# Side-chain swaps in an antibody against a UPF0033 domain

The antibody Fv covers a surface of helices and flanking loops on a UPF0033 domain-containing protein from Shewanellaceae, where nonpolar side chains lie among polar and charged ones.

Target: MIIIDLTAYSCPYPLVQTKLNLKQLAVGDKMQLLLSDPGSRQDVPAYLKKTAYPFEIIDDNAQLLSIIVSVI

Starting Fv: VH: QVQLQQSGAELAKPGASVNLSCKASGYNFAIHYLHWVKQRPGQGLEWIGYILAEVDLTSYNQQFKDKATLTADKSSSTAYMQLSRLTYEDSSVYYCARLGSEDRRGIRGMDVWGTGTTVTVSS VL: DVLMTQIPLSLPVSLGDQASISCRSSQNLQDSNGNTYLEWYLQKPGQSPKLLIYKASNRFSGVPDRFSGSGSGTDFTLKISRVEAEDLGVYYCFQPFQTPYTFGSGTKLEIK

A model of the two together, with the target as the first chain:
Amino acid sequence: MIIIDLTAYSCPYPLVQTKLNLKQLAVGDKMQLLLSDPGSRQDVPAYLKKTAYPFEIIDDNAQLLSIIVSVI
Amino acid sequence: QVQLQQSGAELAKPGASVNLSCKASGYNFAIHYLHWVKQRPGQGLEWIGYILAEVDLTSYNQQFKDKATLTADKSSSTAYMQLSRLTYEDSSVYYCARLGSEDRRGIRGMDVWGTGTTVTVSS
Amino acid sequence: DVLMTQIPLSLPVSLGDQASISCRSSQNLQDSNGNTYLEWYLQKPGQSPKLLIYKASNRFSGVPDRFSGSGSGTDFTLKISRVEAEDLGVYYCFQPFQTPYTFGSGTKLEIK
């Protein structure tokens, strides 16, 4: 499972990178995303919901949002 | 040069719908958030929502969720806002504005604005 | 929602004066990386708004150095060291921190 640390970046870069990485993964793969930017913390989960990618929130605190996304 | 060209003035009756357009040029339209902002005559600015065309993602101010529908066409670099069920309170200037973002370092604010589209709702 | 309160609503000045505009947010606008999500815009009569300041204190490209932004947390100030005729119009603070994004009510800078 790859871990993609996007905490140093601001919107829209984390969202665009999320889309790009999802296109590189195969069915059954998972990736972990780390996000800090307020816009990205809102919009990355919104995008995943819209496109029906399952994800699990691993950590959600003041410093970061950590989620695991599954390709199905 | 970066530009946002907005469609011309609209005159509509109460209950109708109008479609406003915002054509971008001089930058990669799909990967910048595009915001819409309302300004009633002689009043301040209200944020309506944004769209990111690359992923077809929208966000709305809840006050406008049942009023405005945001769409975009990447092939023409054009954003659209439909205003539905118009009332006299919808008479305003509507702006589109690009969120500036350079080299991934962060948000630089709405650095390019269209000239606005005036919508007049009158019986 | 984050409420943005601007003071004063109207600021009459003479050319060459210093001007100071206050904006207060109902919530802290700083993220965990120390970025403060507060912007200032100027709308001149008959024109679209123009970006002046982002992240509370960064002047946008081409904005004269007589404009300065300061503040953190919930209290923010825009200062103009010597007002020129081209500076007249309505100033808005804006928070792009938490949706719905919100503008302040505006401060009209006008000649006495």
């Amino acid at each position: 499972m790859i871990i993609i640390d996007l905490t140093a970046y601001s919107c829209p870069y984390p969202l665009v990178q999320t889309k790009l990485n999802l296109k590189q993964l195969a069915v059954g793969d998972k990736m972990q995303l780390l996000l800090s930017d307020p816009g990205s913390r809102q919009d990355v989960p919104a995008y995943l919901k819209k496109t029906a990618y399952p994800f699990e929130i691993i950590d959600d605190n003041a410093q970061l949002l950590s989620i695991i996304v599954s390709v199905i | 040069q970066v530009q946002l060209q907005q469609s011309g003035a609209e005159l509509a009756k109460p209950g109708a719908s109008v479609n406003l357009s915002c054509k971008a040029s001089g930058y990669n339209f799909a990967i910048h958030y595009l915001h819409w902002v309302k300004q009633r005559p002689g009043q301040g600015l209200e944020w309506i929502g944004y769209i990111l065309a690359e992923v077809d993602l929208t966000s709305y101010n809840q006050q406008f969720k049942d009023k405005a529908t945001l769409t975009a066409d990447k092939s023409s670099s054009t954003a659209y806002m439909q205003l539905s069920r118009l009332t006299y309170e919808d008479s305003s200037v509507y702006y589109c504005a690009r969120l500036g973002s350079e080299d991934r370092r962060g948000i630089r604010g709405m650095d390019v604005w269209g000239t606005g589209t005036t919508v007049t709702v009158s019986s | 929602d984050v409420l943005m309160t601007q003071i004063p609503l109207s600021l009459p000045v003479s050319l060459g004066d210093q001007a100071s505009i206050s904006c207060r947010s109902s919530q802290n606008l700083q993220d965990s990386n120390g970025n403060t999500y507060l912007e200032w815009y100027l709308q001149k009569p008959g024109q679209s708004p123009k970006l002046l300041i982002y992240k509370a204190s960064n002047r946008f490209s081409g904005v004269p150095d007589r404009f300065s932004g300061s503040g953190s947390g919930t209290d923010f100030t825009l200062k103009i060291s010597r007002v020129e005729a081209e500076d007249l119009g309505v100033y808005y603070c804006f928070q792009p921190f938490q949706t719905p994004y919100t503008f302040g009510s505006g401060t009209k800078l006008e000649i006495k």

HC and LC mark the antibody's heavy and light chains, each numbered sequentially; residues without a chain label belong to the target. The HC covers helical residues including Pro12, Leu15, Lys19, Asp43 and Tyr47, while the LC meets Pro38, Gln42 and nearby loops. All structures and outcomes are computed, with nothing measured in a laboratory. Each round starts from the baseline, the best design so far, and only improvements are carried forward.

1. The first round puts tyrosine in place of LC Thr99, which lies against Gln42 and hydrogen-bonds to it. With this swap, the antibody is expected to bind far less tightly. Tyrosine only grazes Gln42 and Asp43, and HC Tyr50 and LC Tyr37 each lose a hydrogen bond. The ring is probably too large for this polar site.

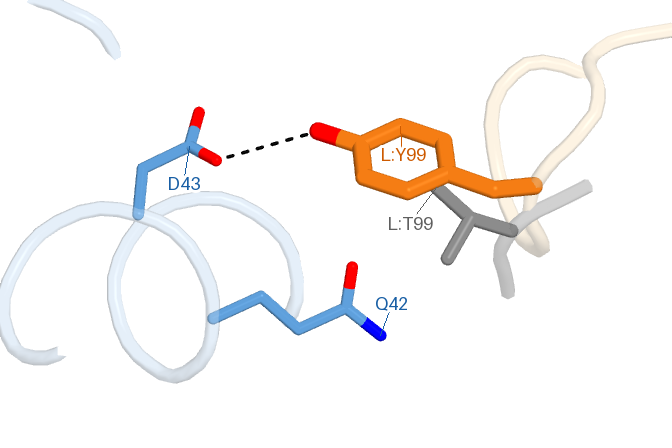
Tyrosine in place of LC Thr99 near Gln42 and Asp43, with the old side chain gray, the new one orange and target residues blue. These views use one predicted model apiece and draw its polar contacts as dashes; a bond that most other predictions lack is treated as absent in the text.

2. Valine goes in place of LC Phe97, which rests on Pro38. The mutant's predicted binding is greatly diminished. Valine still meets Pro38, but LC Tyr37 loses its hydrogen bond to Asp37. An aromatic face likely covers the proline ring better than a small branched group.

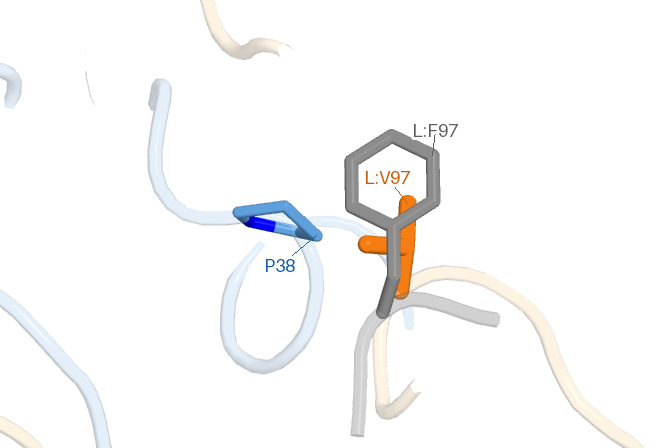
Valine in place of LC Phe97, beside Pro38.

3. Phenylalanine goes in place of HC Ile107, which contacts Cys11. When it enters the antibody, modelled affinity holds. The ring merely brushes Ser10, so its added bulk appears to offer nothing.

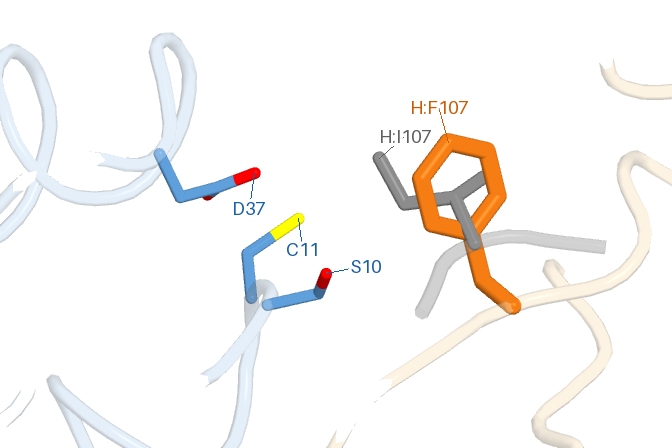
Phenylalanine in place of HC Ile107, with Ser10, Cys11 and Asp37.

4. Tyrosine goes in place of HC Ile31, which scarcely reaches Pro12. On the prediction, this antibody plausibly binds about as well as the baseline. Tyrosine settles against Val16, a contact that may be too peripheral to matter.

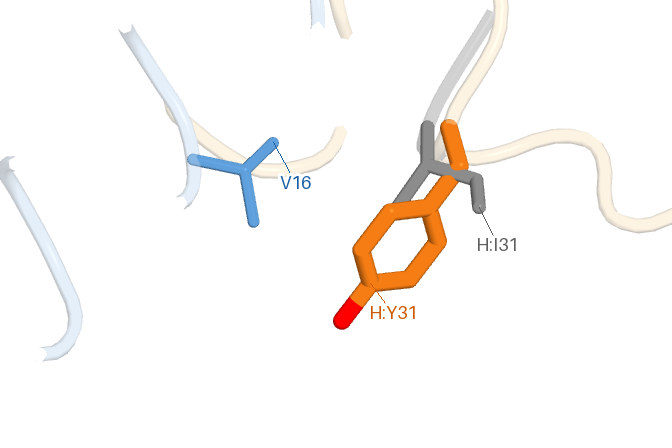
Tyrosine in place of HC Ile31, beside Val16.

5. This round puts lysine in place of LC Asn33, which hydrogen-bonds to the Thr7 backbone. The swap is predicted to benefit binding and joins the baseline. Lysine keeps that bond, while LC Asp31 leaves Pro38 and LC Tyr37 loses its bond to Asp37. These contacts do not explain the gain.

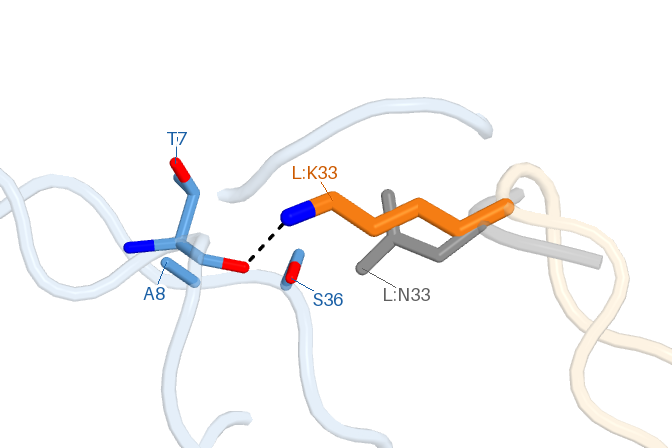
Lysine in place of LC Asn33, with Thr7, Ala8 and Ser36.

6. Arginine goes in place of HC Tyr33, which covers Cys11 and Pro12 and hydrogen-bonds to Asp43. With arginine, much weaker binding is expected. The complex cannot be modelled reliably, so the new contacts are unknown. Arginine could in principle pair with aspartate, but presumably cannot reproduce the ring's fit.

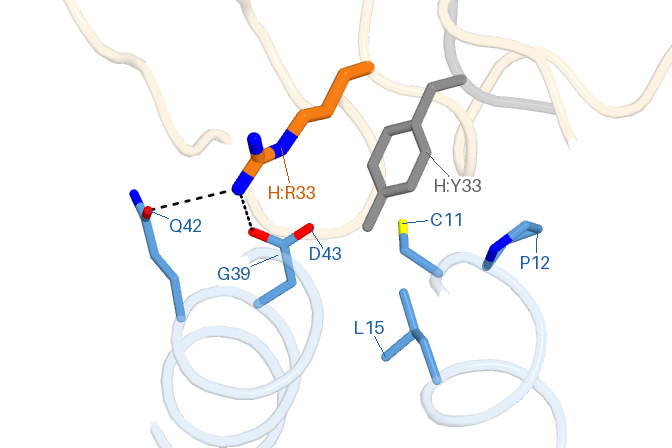
Arginine in place of HC Tyr33, with target residues including Cys11, Pro12 and Asp43.

7. Lysine goes in place of HC Arg104, which lies along Tyr9 and Tyr13 and shares a backbone hydrogen bond with Ser10. Predicted binding is preserved in the mutant. The same contacts persist, suggesting that either long, positive side chain suits these aromatic rings.

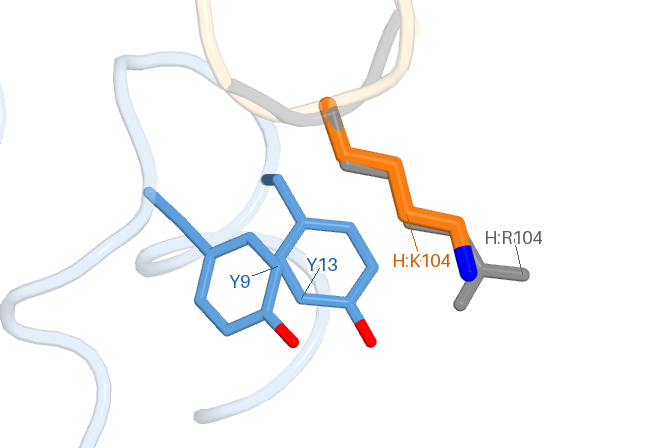
Lysine in place of HC Arg104, with Tyr9 and Tyr13.

8. Next comes valine in place of HC Leu57, which touches Asp43 and Ala46. When this swap is made, computed affinity falls. Valine keeps Asp43 and meets Leu15 and Tyr47, but loses Ala46. The shorter side chain may fill this patch less completely despite its new neighbors.

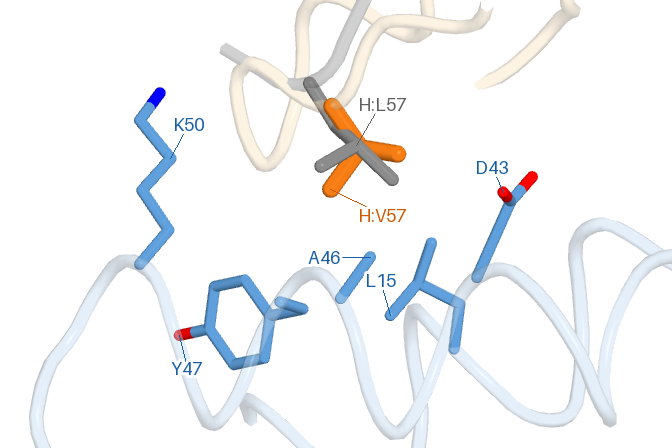
Valine in place of HC Leu57, with Leu15, Asp43, Ala46 and Tyr47.

9. Proline goes in place of HC Tyr33, the partner of Cys11, Pro12 and Asp43. As modelled, the antibody plausibly binds far worse. No dependable arrangement of the complex emerges. Proline lacks both the aromatic ring and the hydroxyl, and may also distort the backbone.

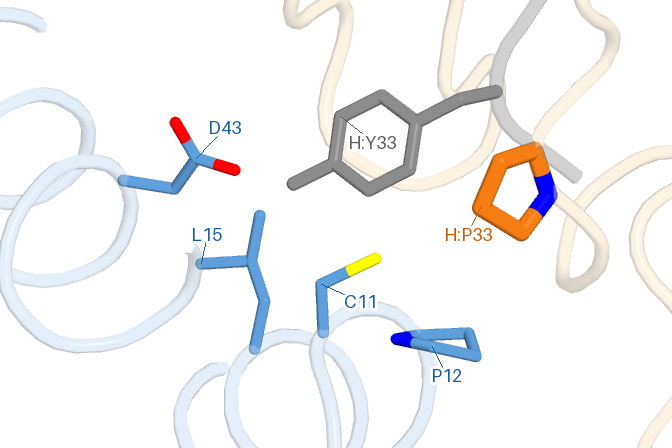
Proline in place of HC Tyr33, with Cys11, Pro12, Leu15 and Asp43.

10. This round combines isoleucine in place of HC Tyr33, isoleucine in place of HC Asp56 and phenylalanine in place of HC Leu57. The tyrosine meets Cys11, Pro12 and Asp43, the aspartate forms a salt bridge with Lys50, and the leucine touches Asp43 and Ala46. The set is predicted to be highly detrimental to binding. HC Ile33 retains only Pro12, HC Ile56 has no lasting contact, and HC Phe57 adds Leu15 and Tyr47. Losing the tyrosine is a likely cause, given rounds 6 and 9, but this round cannot separate the swaps.

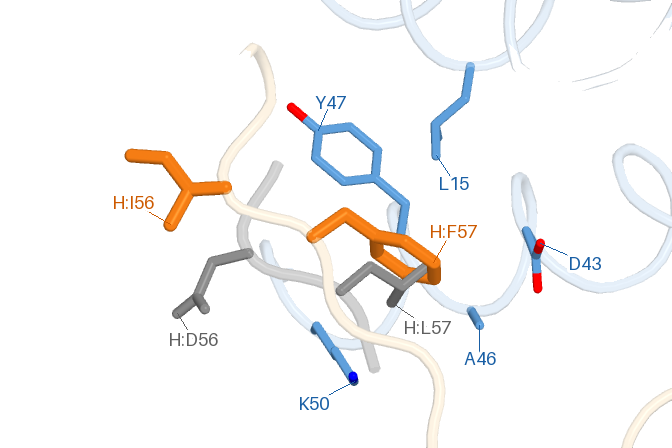
Phenylalanine in place of HC Leu57 and isoleucine in place of HC Asp56, with Leu15, Asp43, Ala46, Tyr47 and Lys50.

11. Aspartate goes in place of HC Tyr50, leucine in place of HC Asp56 and tryptophan in place of HC Ile107. The old residues respectively hydrogen-bond to Gln42 and Asp43, pair with Lys50, and touch Ser10 and Cys11. With these swaps, the antibody is expected to bind less tightly. HC Asp50 finds no stable partner, HC Leu56 has a backbone hydrogen bond to Lys50 instead of the salt bridge, and HC Trp107 skims Ser10. Lost polar contacts and a negative charge near Asp43 may both contribute.

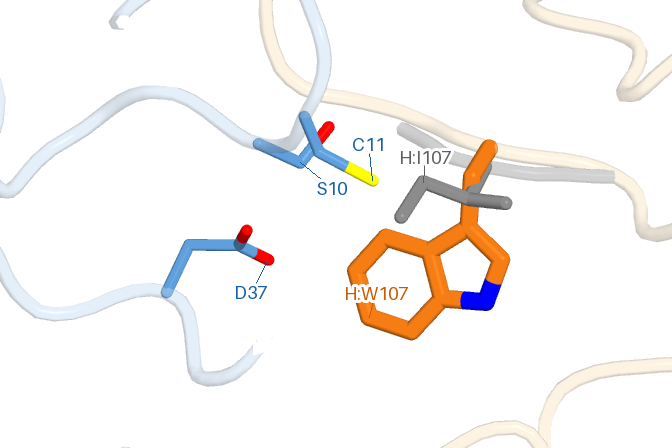
Tryptophan in place of HC Ile107, with Ser10, Cys11 and Asp37.

12. Alanine goes in place of LC Tyr37, which sits against Pro38. The mutant shows diminished binding in the prediction. Alanine makes no consistent contact, and LC Ser32 loses its bond to the Ala62 backbone. As in round 2, Pro38 seems to favor aromatic cover.

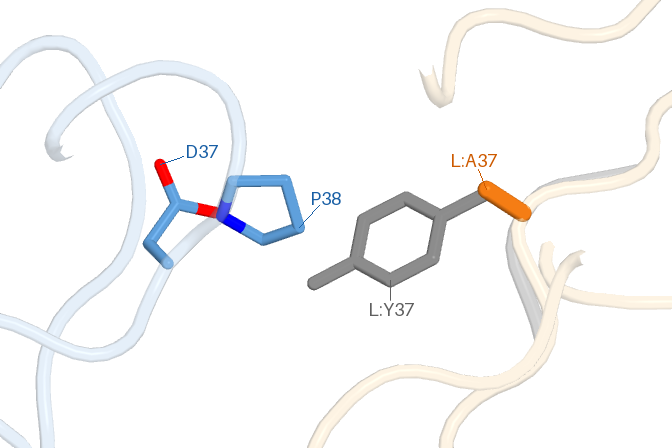
Alanine in place of LC Tyr37, with the target's Asp37 and Pro38.

13. Phenylalanine alone goes in place of HC Leu57, the neighbor of Asp43 and Ala46. When it is introduced, predicted affinity rises, and the swap enters the baseline. The ring spans Leu15, Asp43, Ala46 and Tyr47, and HC Thr58 gains a backbone hydrogen bond to Lys50. Fuller packing apparently outweighs the loss of salt bridges to Lys19 and Lys50 and of the bond from HC Tyr50 to Gln42. The other swaps in round 10 therefore probably masked a useful change.

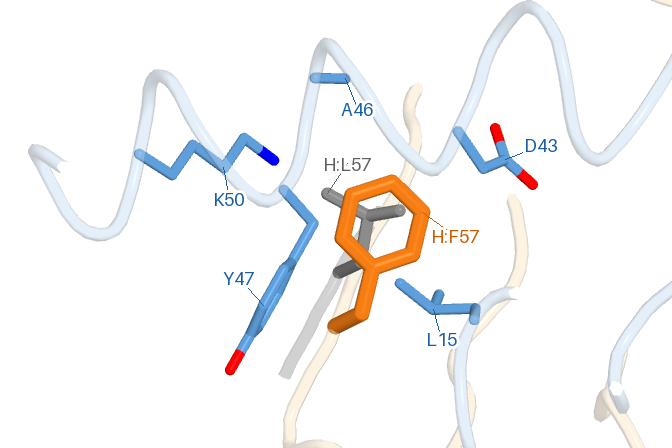
Phenylalanine in place of HC Leu57, with Leu15, Asp43, Ala46 and Tyr47.

14. Leucine goes in place of HC Ile31, and threonine in place of both HC Gly106 and HC Ile107. The first two old residues graze Pro12 and Ser10 respectively, while the third contacts Ser10 and Cys11. By computation, this antibody plausibly binds better, and all three swaps are kept. HC Thr106 makes a backbone hydrogen bond to Ser10, HC Thr107 retains Cys11, and HC Arg105 gains Ala8. HC Leu31 only brushes Pro12 and Val16, and HC Val55 leaves Tyr47. A closer fit to the target loop may explain the gain, though no single swap can be credited.

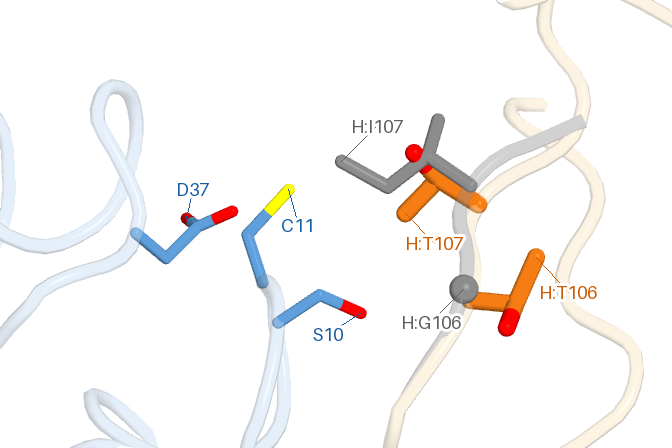
Threonine in place of both HC Ile107 and HC Gly106, with Ser10, Cys11 and Asp37.

15. Asparagine goes in place of HC Arg105, which leans on Ala8 and Tyr9. The swap is predicted to be neutral for binding. Asparagine lightly touches those residues and Ser10, while HC Val55 regains Tyr47. The arginine's packing appears dispensable.

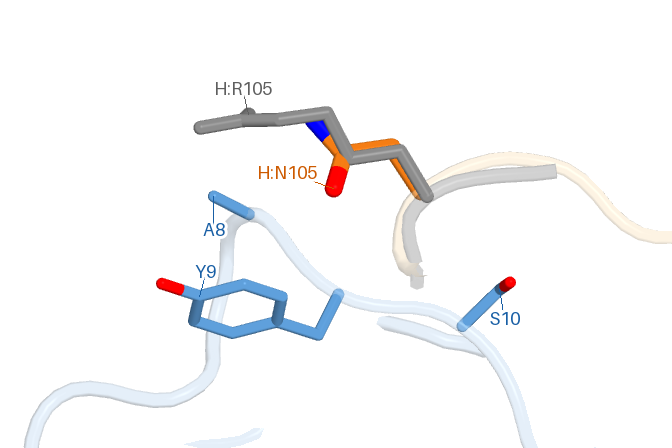
Asparagine in place of HC Arg105, with Ala8, Tyr9 and Ser10.

16. Tyrosine goes in place of HC Glu54, glutamate in place of HC Val55 and tyrosine in place of HC Arg104. The original glutamate contacts Val16 and Lys19, the valine meets those two and Leu15, and the arginine engages Tyr9, Ser10 and Tyr13. With this set, far weaker binding is expected. HC Tyr54 adds packing against Lys19. HC Glu55 bonds to the Val16 backbone but brings charge beside Leu15 and Tyr47, and HC Tyr104 loses Tyr9 and the hydrogen bond to Tyr13. Burying a charge or loosening the hold on the tyrosines could be responsible.

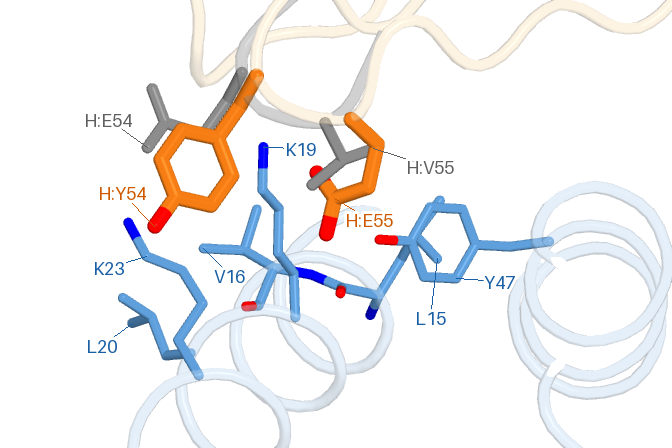
Glutamate in place of HC Val55 and tyrosine in place of HC Glu54, with target residues including Leu15, Val16, Lys19 and Tyr47.

17. Tyrosine goes in place of HC Leu31, which just reaches Pro12 and Val16. In the model, the antibody plausibly binds about the same. Tyrosine rests on Val16 and HC Val55 regains Tyr47. As in round 4, an added contact need not improve a design.

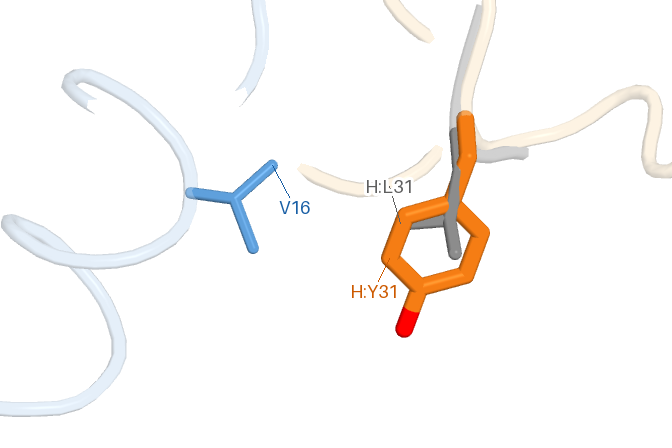
Tyrosine in place of HC Leu31, beside Val16.

The best design is that of round 14, carrying LC Lys33 with HC Leu31, HC Phe57, HC Thr106 and HC Thr107. Its interface is modelled with confidence, and it is predicted to bind far better than the starting Fv.

Final Fv: VH: QVQLQQSGAELAKPGASVNLSCKASGYNFALHYLHWVKQRPGQGLEWIGYILAEVDFTSYNQQFKDKATLTADKSSSTAYMQLSRLTYEDSSVYYCARLGSEDRRTTRGMDVWGTGTTVTVSS VL: DVLMTQIPLSLPVSLGDQASISCRSSQNLQDSKGNTYLEWYLQKPGQSPKLLIYKASNRFSGVPDRFSGSGSGTDFTLKISRVEAEDLGVYYCFQPFQTPYTFGSGTKLEIK

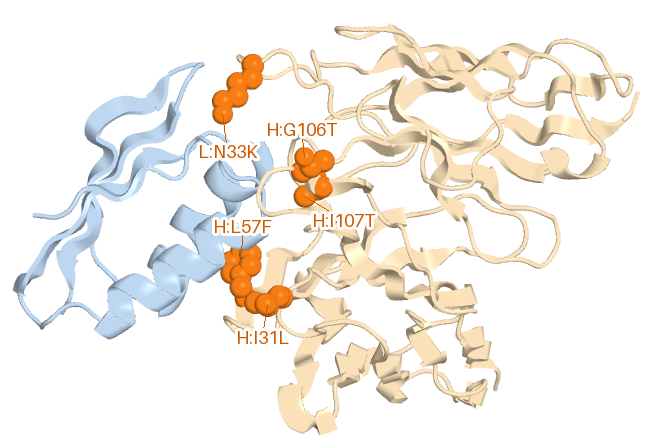
The final complex, with the target pale blue, the antibody pale orange and side chains that differ from the start as orange spheres.

Against this target, the predictions favor aromatic side chains at the heart of the interface: HC Tyr33 over Cys11 and Pro12 with a hydrogen bond to Asp43, HC Phe57 across Leu15, Ala46 and Tyr47, and LC Tyr37 and LC Phe97 around Pro38. They also favor a small polar residue at LC 99 for Gln42, lysine over asparagine at LC 33, and either arginine or lysine at HC 104. Support for HC Tyr50, a nonpolar HC 55 and threonines at HC 106 and 107 is less certain because it comes from combined swaps. HC 31 and HC 105 tolerate the changes tried. The predictions argue against removing the central rings, shortening HC 57 or crowding Gln42 and, more tentatively, against placing negative charge beside Asp43 or Leu15.